User: Which surface of the Pseudomonas tail fiber assembly protein does this 64-residue minibinder cover?

Target: MEGFVITETSWAPYTESRGILDGETFVEEIPQWLIENLAKLDAERESRSLLSARMTVASDVIQPLQDDFDIEEISDENQAKLKAWKKYRSALGKTPERVGWPVTPDWPPLPEVGLA

Starting binder: QDPFPKAYFASNPATQIIKVKKMLKKYKKKYKEAPSDDIKEIIDLHKMALKPLIKMHIILLANQ

This is the structural model for those sequences.
Amino acid sequence: MEGFVITETSWAPYTESRGILDGETFVEEIPQWLIENLAKLDAERESRSLLSARMTVASDVIQPLQDDFDIEEISDENQAKLKAWKKYRSALGKTPERVGWPVTPDWPPLPEVGLA
Amino acid sequence: QDPFPKAYFASNPATQIIKVKKMLKKYKKKYKEAPSDDIKEIIDLHKMALKPLIKMHIILLANQ
């Protein structure tokens, strides 16, 4: 018997030795709804990973500037940089709430001050 | 005994296609050198996995 075993979030080729486990359904071909669901889950995982990496970069820039601000040792230039990067990190955190998530995320632009 | 890693779930299908094709090349060579029913089954199962992986990859690219 050739085919696959599926759940709402998984698939595997069918083998007699493995059989059909609890929660699995046998199909001759992977249905389109499962292919689309798995592609969406993959996009979500990939976009979440990129968001986490970008949040880490922003936090790494912000942390020393925030420390200087907190001890009243920040220059005017670096205070402007701190504000710009905090605005960026705030917009990053809202990316999953904006149209296009997760397939084409609406990423905020990097701050020009921090890039110089 | 599951001949496939769980990586056939919704992970990067482009990477999985590359891995499946490498395994097919490896086991087709082994089958040519020493045919067996076990090797044939591994080859057949990997061939069956390519179609869904290619479809998932195409859907992902179309949504970019």
């Amino acid at each position: 018997m050739e085919g696959f075993v599926i759940t709402e979030t998984s698939w595997a080729p069918y083998t007699e030795s493995r059989g059909i486990l609890d929660g699995e359904t046998f199909v001759e071909e992977i249905p389109q709804w499962l292919i689309e669901n798995l592609a969406k889950l993959d996009a979500e995982r990939e976009s979440r990973s990129l968001l986490s990496a970008r949040m880490t970069v922003a936090s790494d820039v912000i942390q020393p500037l925030q420390d200087d601000f907190d001890i009243e040792e920040i220059s005017d230039e670096n205070q402007a940089k701190l504000k710009a990067w905090k605005k960026y990190r705030s917009a990053l955190g809202k990316t999953p709430e904006r149209v296009g998530w997760p397939v084409t995320p609406d990423w905020p632009p990097l701050p020009e001050v921090g890039l110089a | 005994q599951d001949p496939f890693p769980k990586a056939y779930f919704a992970s990067n299908p482009a990477t999985q296609i590359i891995k499946v094709k490498k395994m097919l090349k490896k086991y087709k060579k082994k089958y040519k050198e020493a045919p067996s029913d076990d090797i044939k089954e591994i080859i057949d199962l990997h061939k069956m996995a390519l179609k869904p992986l290619i479809k998932m990859h195409i859907i992902l690219l179309a949504n970019q």

Model: It covers a largely nonpolar patch formed by the target's strand residues Phe4, Trp11 and Pro13 and helical residues Ile35 and Leu38, with Asp42 and Arg45 at a charged edge. The binder meets it with an N-terminal loop and its second helix. All structures and effects here come from comparing computed models of the complex, with nothing measured. Each trial is judged against the reference, the best design so far.

User: What does L45M+A49L do to the starting design?

Model: It ranks lower. In the reference's second helix, Leu45 rests on target Thr15 and Ala49 on target Trp11. The variant has no reliable placement, so its contacts are unknown, and neither substitution can be blamed alone.

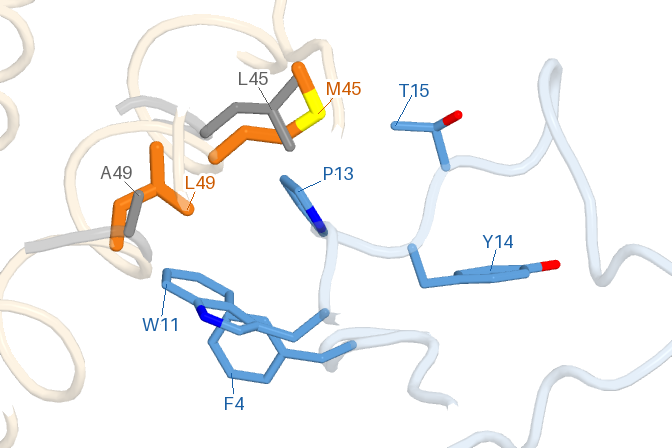
L45M+A49L near target Trp11, Pro13 and Thr15, with old side chains gray, new ones orange and target residues blue. Only one of the repeated predictions is pictured each time, with dashes for its possible hydrogen bonds; the discussion ignores those that don't recur across predictions.

User: And F9Q, in the loop?

Model: Predicted binding is about the same, so the reference stays. Binder Phe9 lies against target Ser10, whereas glutamine only grazes that area. The binder shifts, gaining contacts with target Arg18 and Trp11 while losing others with Leu38, Thr15 and Phe4, changes that may offset each other.

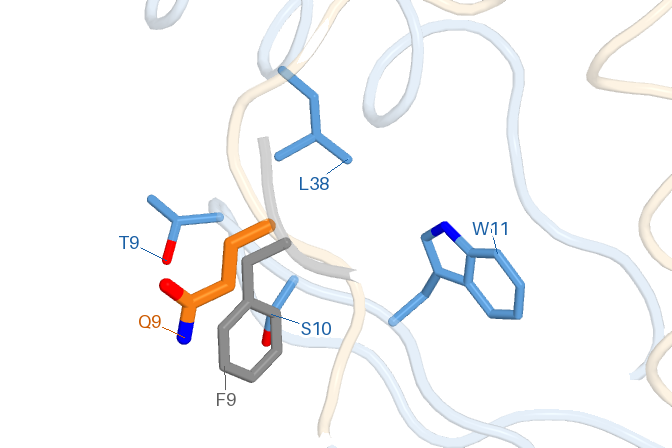
F9Q beside target Thr9, Ser10 and Leu38.

User: How does K55W fare?

Model: It is a poorer predicted binder. Lys55, in the binder's second helix, leans on target Ile35, probably through the nonpolar stretch of its side chain. With tryptophan there, the binder's position is too uncertain to show why it suffers.

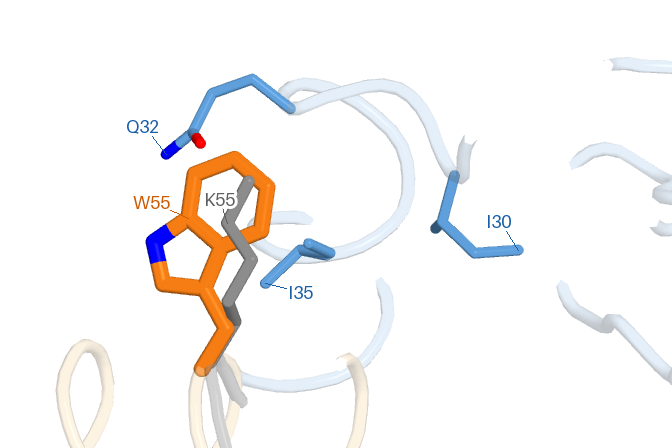
K55W near target Ile30, Gln32 and Ile35.

User: What about Y8L?

Model: This comes out behind in the prediction. The binder's loop residue Tyr8 sits against target Trp11, and the leucine variant finds no dependable arrangement. Leucine may be a poor stand-in for one aromatic ring meeting another.

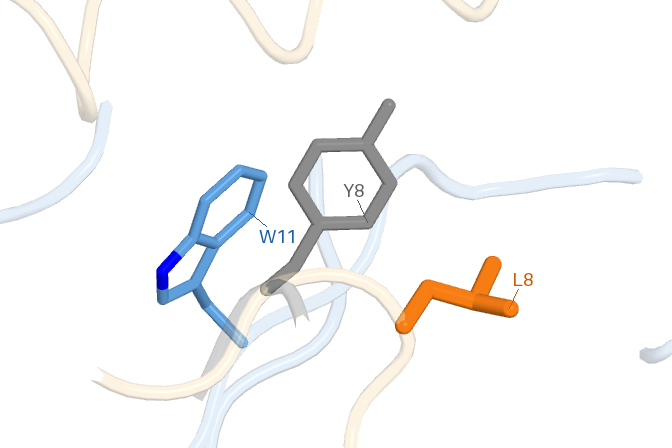
Y8L beside target Trp11, with the variant laid onto the earlier design's pose.

User: What happens with A7F+L60K?

Model: The pair ranks higher and becomes the reference. In the loop, Ala7 has no steady contact, while Phe7 lies against target Trp11 and forms a backbone-to-backbone hydrogen bond with it. In the second helix, Leu60 only brushes target Ala39 and Asp42, while Lys60 forms salt bridges with target Asp42 and Glu46.

The loop also gains contacts with target Ala12, Pro13 and Arg18, although binder Tyr8 leaves target Trp11 and binder Ala10 leaves target Leu38. Aromatic packing and charge pairing are both plausible contributors, but this trial cannot separate them.

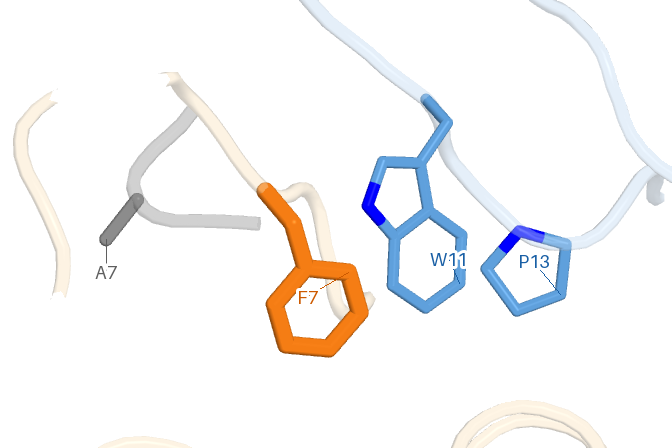
A7F near target Trp11 and Pro13, with the old binder laid onto the new pose.

User: How does K55L compare with that reference?

Model: Predicted binding is much weaker. Binder Lys55 touches target Ile35, and the leucine variant cannot be placed with confidence. Since tryptophan also falls behind here, lysine's charge or flexibility may matter even beside a nonpolar partner.

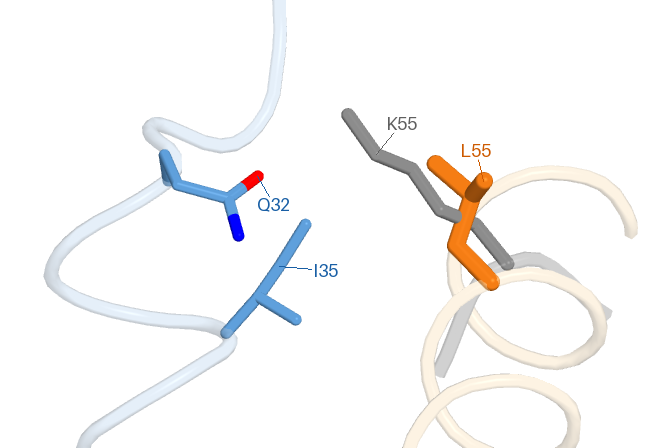
K55L beside target Gln32 and Ile35.

User: What does N12S do?

Model: It comes out ahead in the prediction and is carried forward. The binder's loop residue Asn12 hydrogen-bonds to target Glu46, whereas serine only skims target Asp42, Arg45 and Glu46. Binder Phe9 gains a backbone hydrogen bond to target Arg45, though binder Lys60 now sits near that like charge. A shorter side chain may let the loop settle better against the target helix.

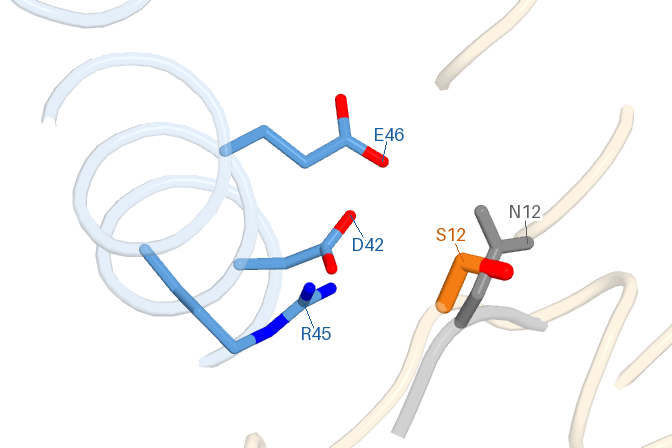
N12S facing target Asp42, Arg45 and Glu46.

User: And L45A+P52M, both in the second helix?

Model: The ranking is essentially unchanged, and neither is kept. Binder Leu45 touches target Pro13 and Thr15, while alanine reaches only Pro13. Binder Met52 retains proline's contacts with target Phe4, Trp11 and Ile30 and adds Ile35, which binder Lys55 no longer touches. Gains and losses may cancel.

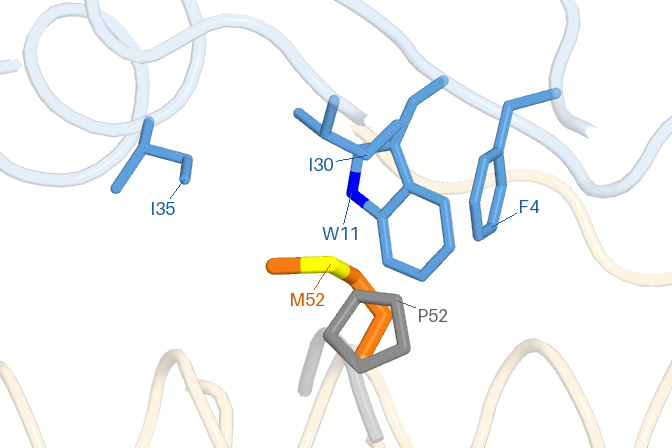
P52M among target Phe4, Trp11, Ile30 and Ile35.

User: What is the effect of A49I?

Model: It is predicted to destabilize the complex greatly. Binder Ala49 sits against target Trp11, and isoleucine reaches Pro13 as well. However, the binder's loop loses contacts with target Pro13 and Arg18, and binder Glu41 loses its hydrogen bond to target Thr15. The branched side chain probably crowds a spot sized for a methyl group.

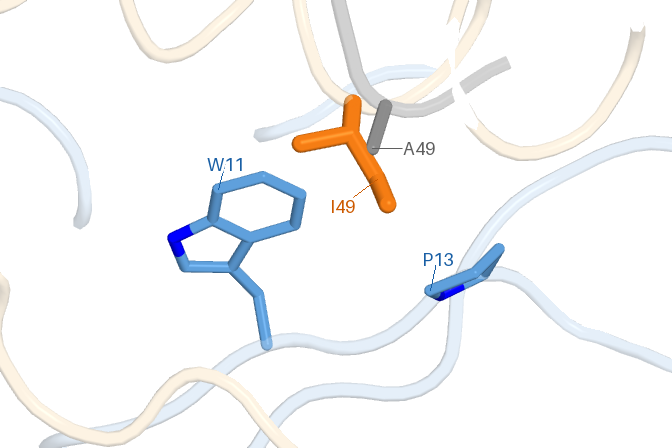
A49I against target Trp11 and Pro13.

User: How about I59V?

Model: It comes out about level, so the reference keeps Ile59. Either side chain at this second-helix position makes only glancing contact with target Ile35, which suggests that the extra carbon contributes little.

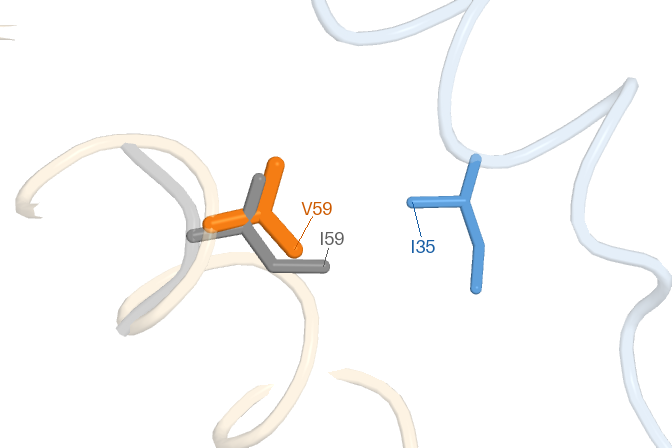
I59V near target Ile35.

User: What does P52Y+K55L give?

Model: A far poorer predicted binder. The reference's Pro52 nestles among target Phe4, Trp11 and Ile30, with its Lys55 on target Ile35, but the variant has no trustworthy bound structure. K55L alone already ranks far lower, so tyrosine's own effect is unclear.

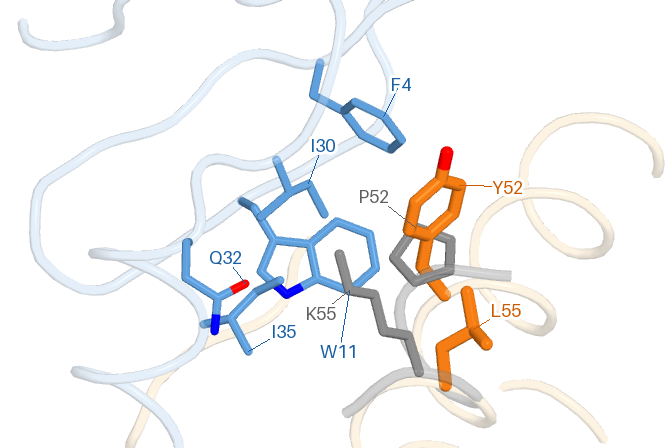
P52Y+K55L near target Phe4, Trp11, Ile30 and Ile35.

User: And S12Q?

Model: It ranks far lower. Where binder Ser12 makes only light contact, Gln12 forms a backbone hydrogen bond to target Asp42. The hydrogen bonds from binder Phe9 to target Arg45 and from binder Glu41 to target Thr15 disappear. As with asparagine, a larger amide side chain may hold the loop in a less favorable position.

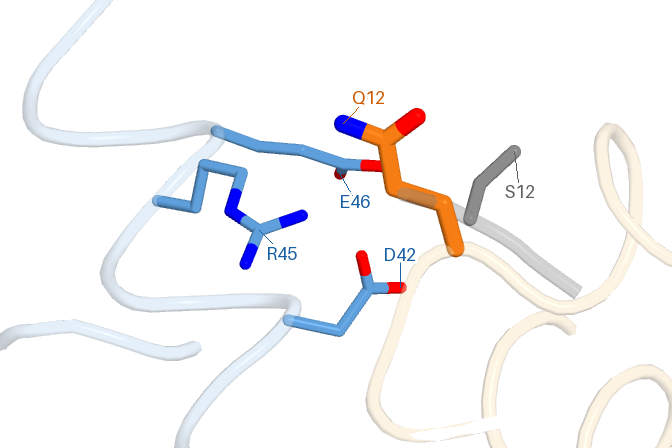
S12Q facing target Asp42, Arg45 and Glu46.

User: What happens with P5Y?

Model: The variant falls far behind in the prediction. The binder's loop residue Pro5 rests on target Pro13. Tyrosine instead lies along target Ser10, Trp11 and Ala12, hydrogen-bonding to their backbone and that of Val5. Meanwhile, the loop loses contacts from its Phe4 and Lys6, along with the backbone bond between its Phe7 and target Trp11. Proline may maintain a loop shape worth more than the new bonds.

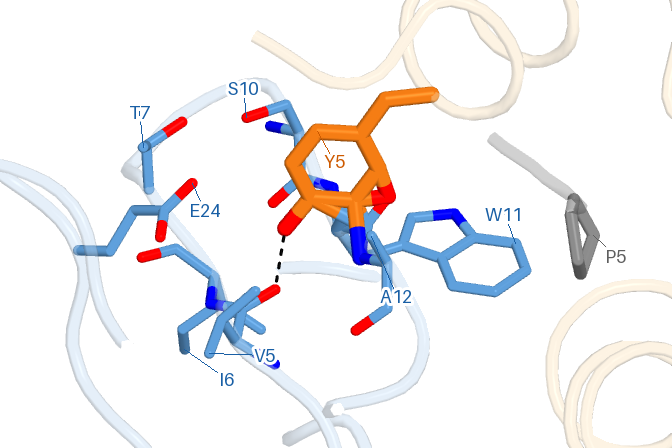
P5Y near target Val5, Ser10, Trp11 and Ala12, with the old binder laid onto the new pose.

User: How does S12T do?

Model: Predicted binding hardly changes, and serine stays. Threonine touches target Asp42, Arg45 and Glu46 just as lightly, consistent with this loop position accepting short side chains.

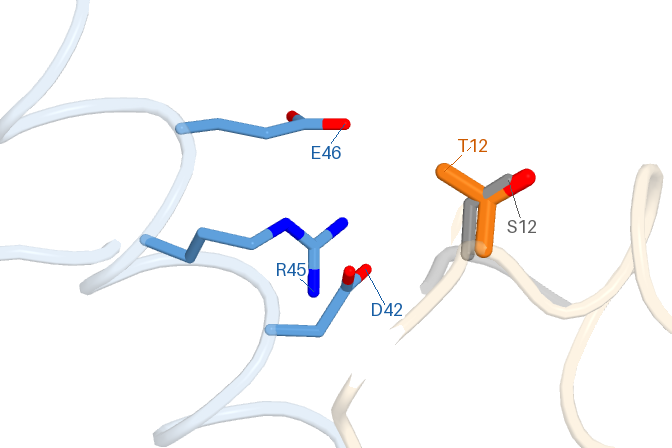
S12T beside target Asp42, Arg45 and Glu46.

User: What about F9A?

Model: It is a better predicted binder and becomes the reference. Binder Phe9 contacts target Leu41 and has a backbone hydrogen bond to target Arg45. Alanine keeps both and also meets target Asp42. The ring appears dispensable, as F9Q suggests too, and a methyl group may fit closer to the target helix.

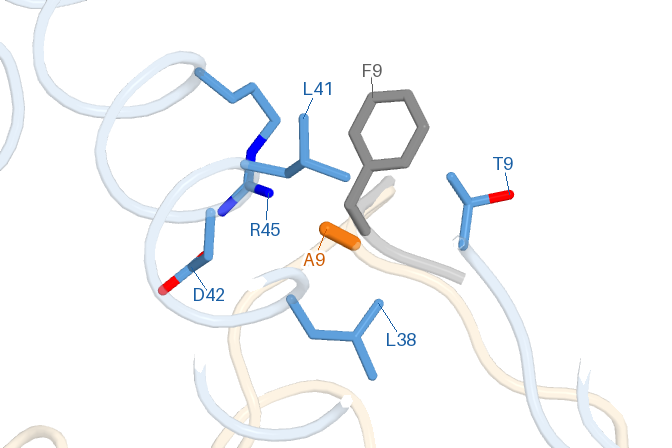
F9A near target Leu41, Asp42 and Arg45.

User: And K60N?

Model: Predicted binding is weaker. Binder Lys60's salt bridges with target Asp42 and Glu46 give way to a hydrogen bond with Asp42. Binder Ala9 also loses its contact with target Asp42, and binder Glu41 its bond to target Ser17. A positive charge seems to suit this acidic pair despite the nearby target Arg45.

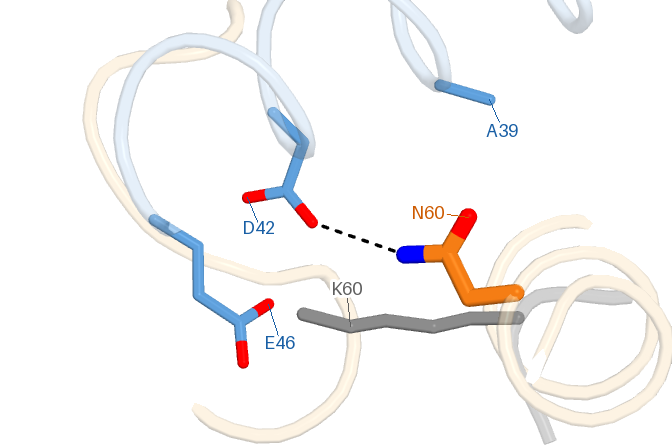
K60N near target Ala39, Asp42 and Glu46.

User: Which design is best overall?

Model: The one carrying A7F+F9A+N12S+L60K. It ranks far higher than the start, and its interface is predicted with confidence.

Final binder: QDPFPKFYAASSPATQIIKVKKMLKKYKKKYKEAPSDDIKEIIDLHKMALKPLIKMHIIKLANQ

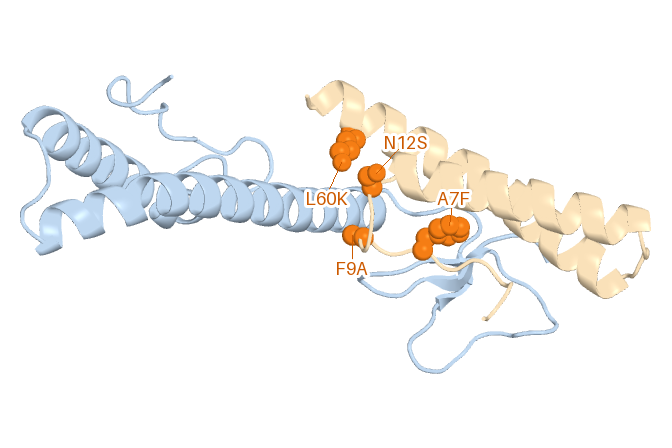
The final complex, with the target pale blue, the binder pale orange and side chains that differ from the start as orange spheres.

User: What does this target want from a binder?

Model: The predictions favor nonpolar cover for target Trp11, supplied by binder Phe7, Ala49, Pro52, Leu53 and Met56, with position 49 kept small. In the binder's loop, they favor proline at 5, tyrosine over leucine at 8, alanine at 9, and serine or threonine at 12, in a shape that allows backbone hydrogen bonds to target Trp11 and Arg45. In its second helix, they favor lysine both at 55, beside target Ile35, and at 60, facing target Asp42 and Glu46.

They disfavor bulk at binder position 49, tyrosine at 5, amide side chains at 12, leucine or tryptophan at 55, and neutral asparagine at 60. Added contacts tend not to help predicted binding when they cost the loop its hold on the target.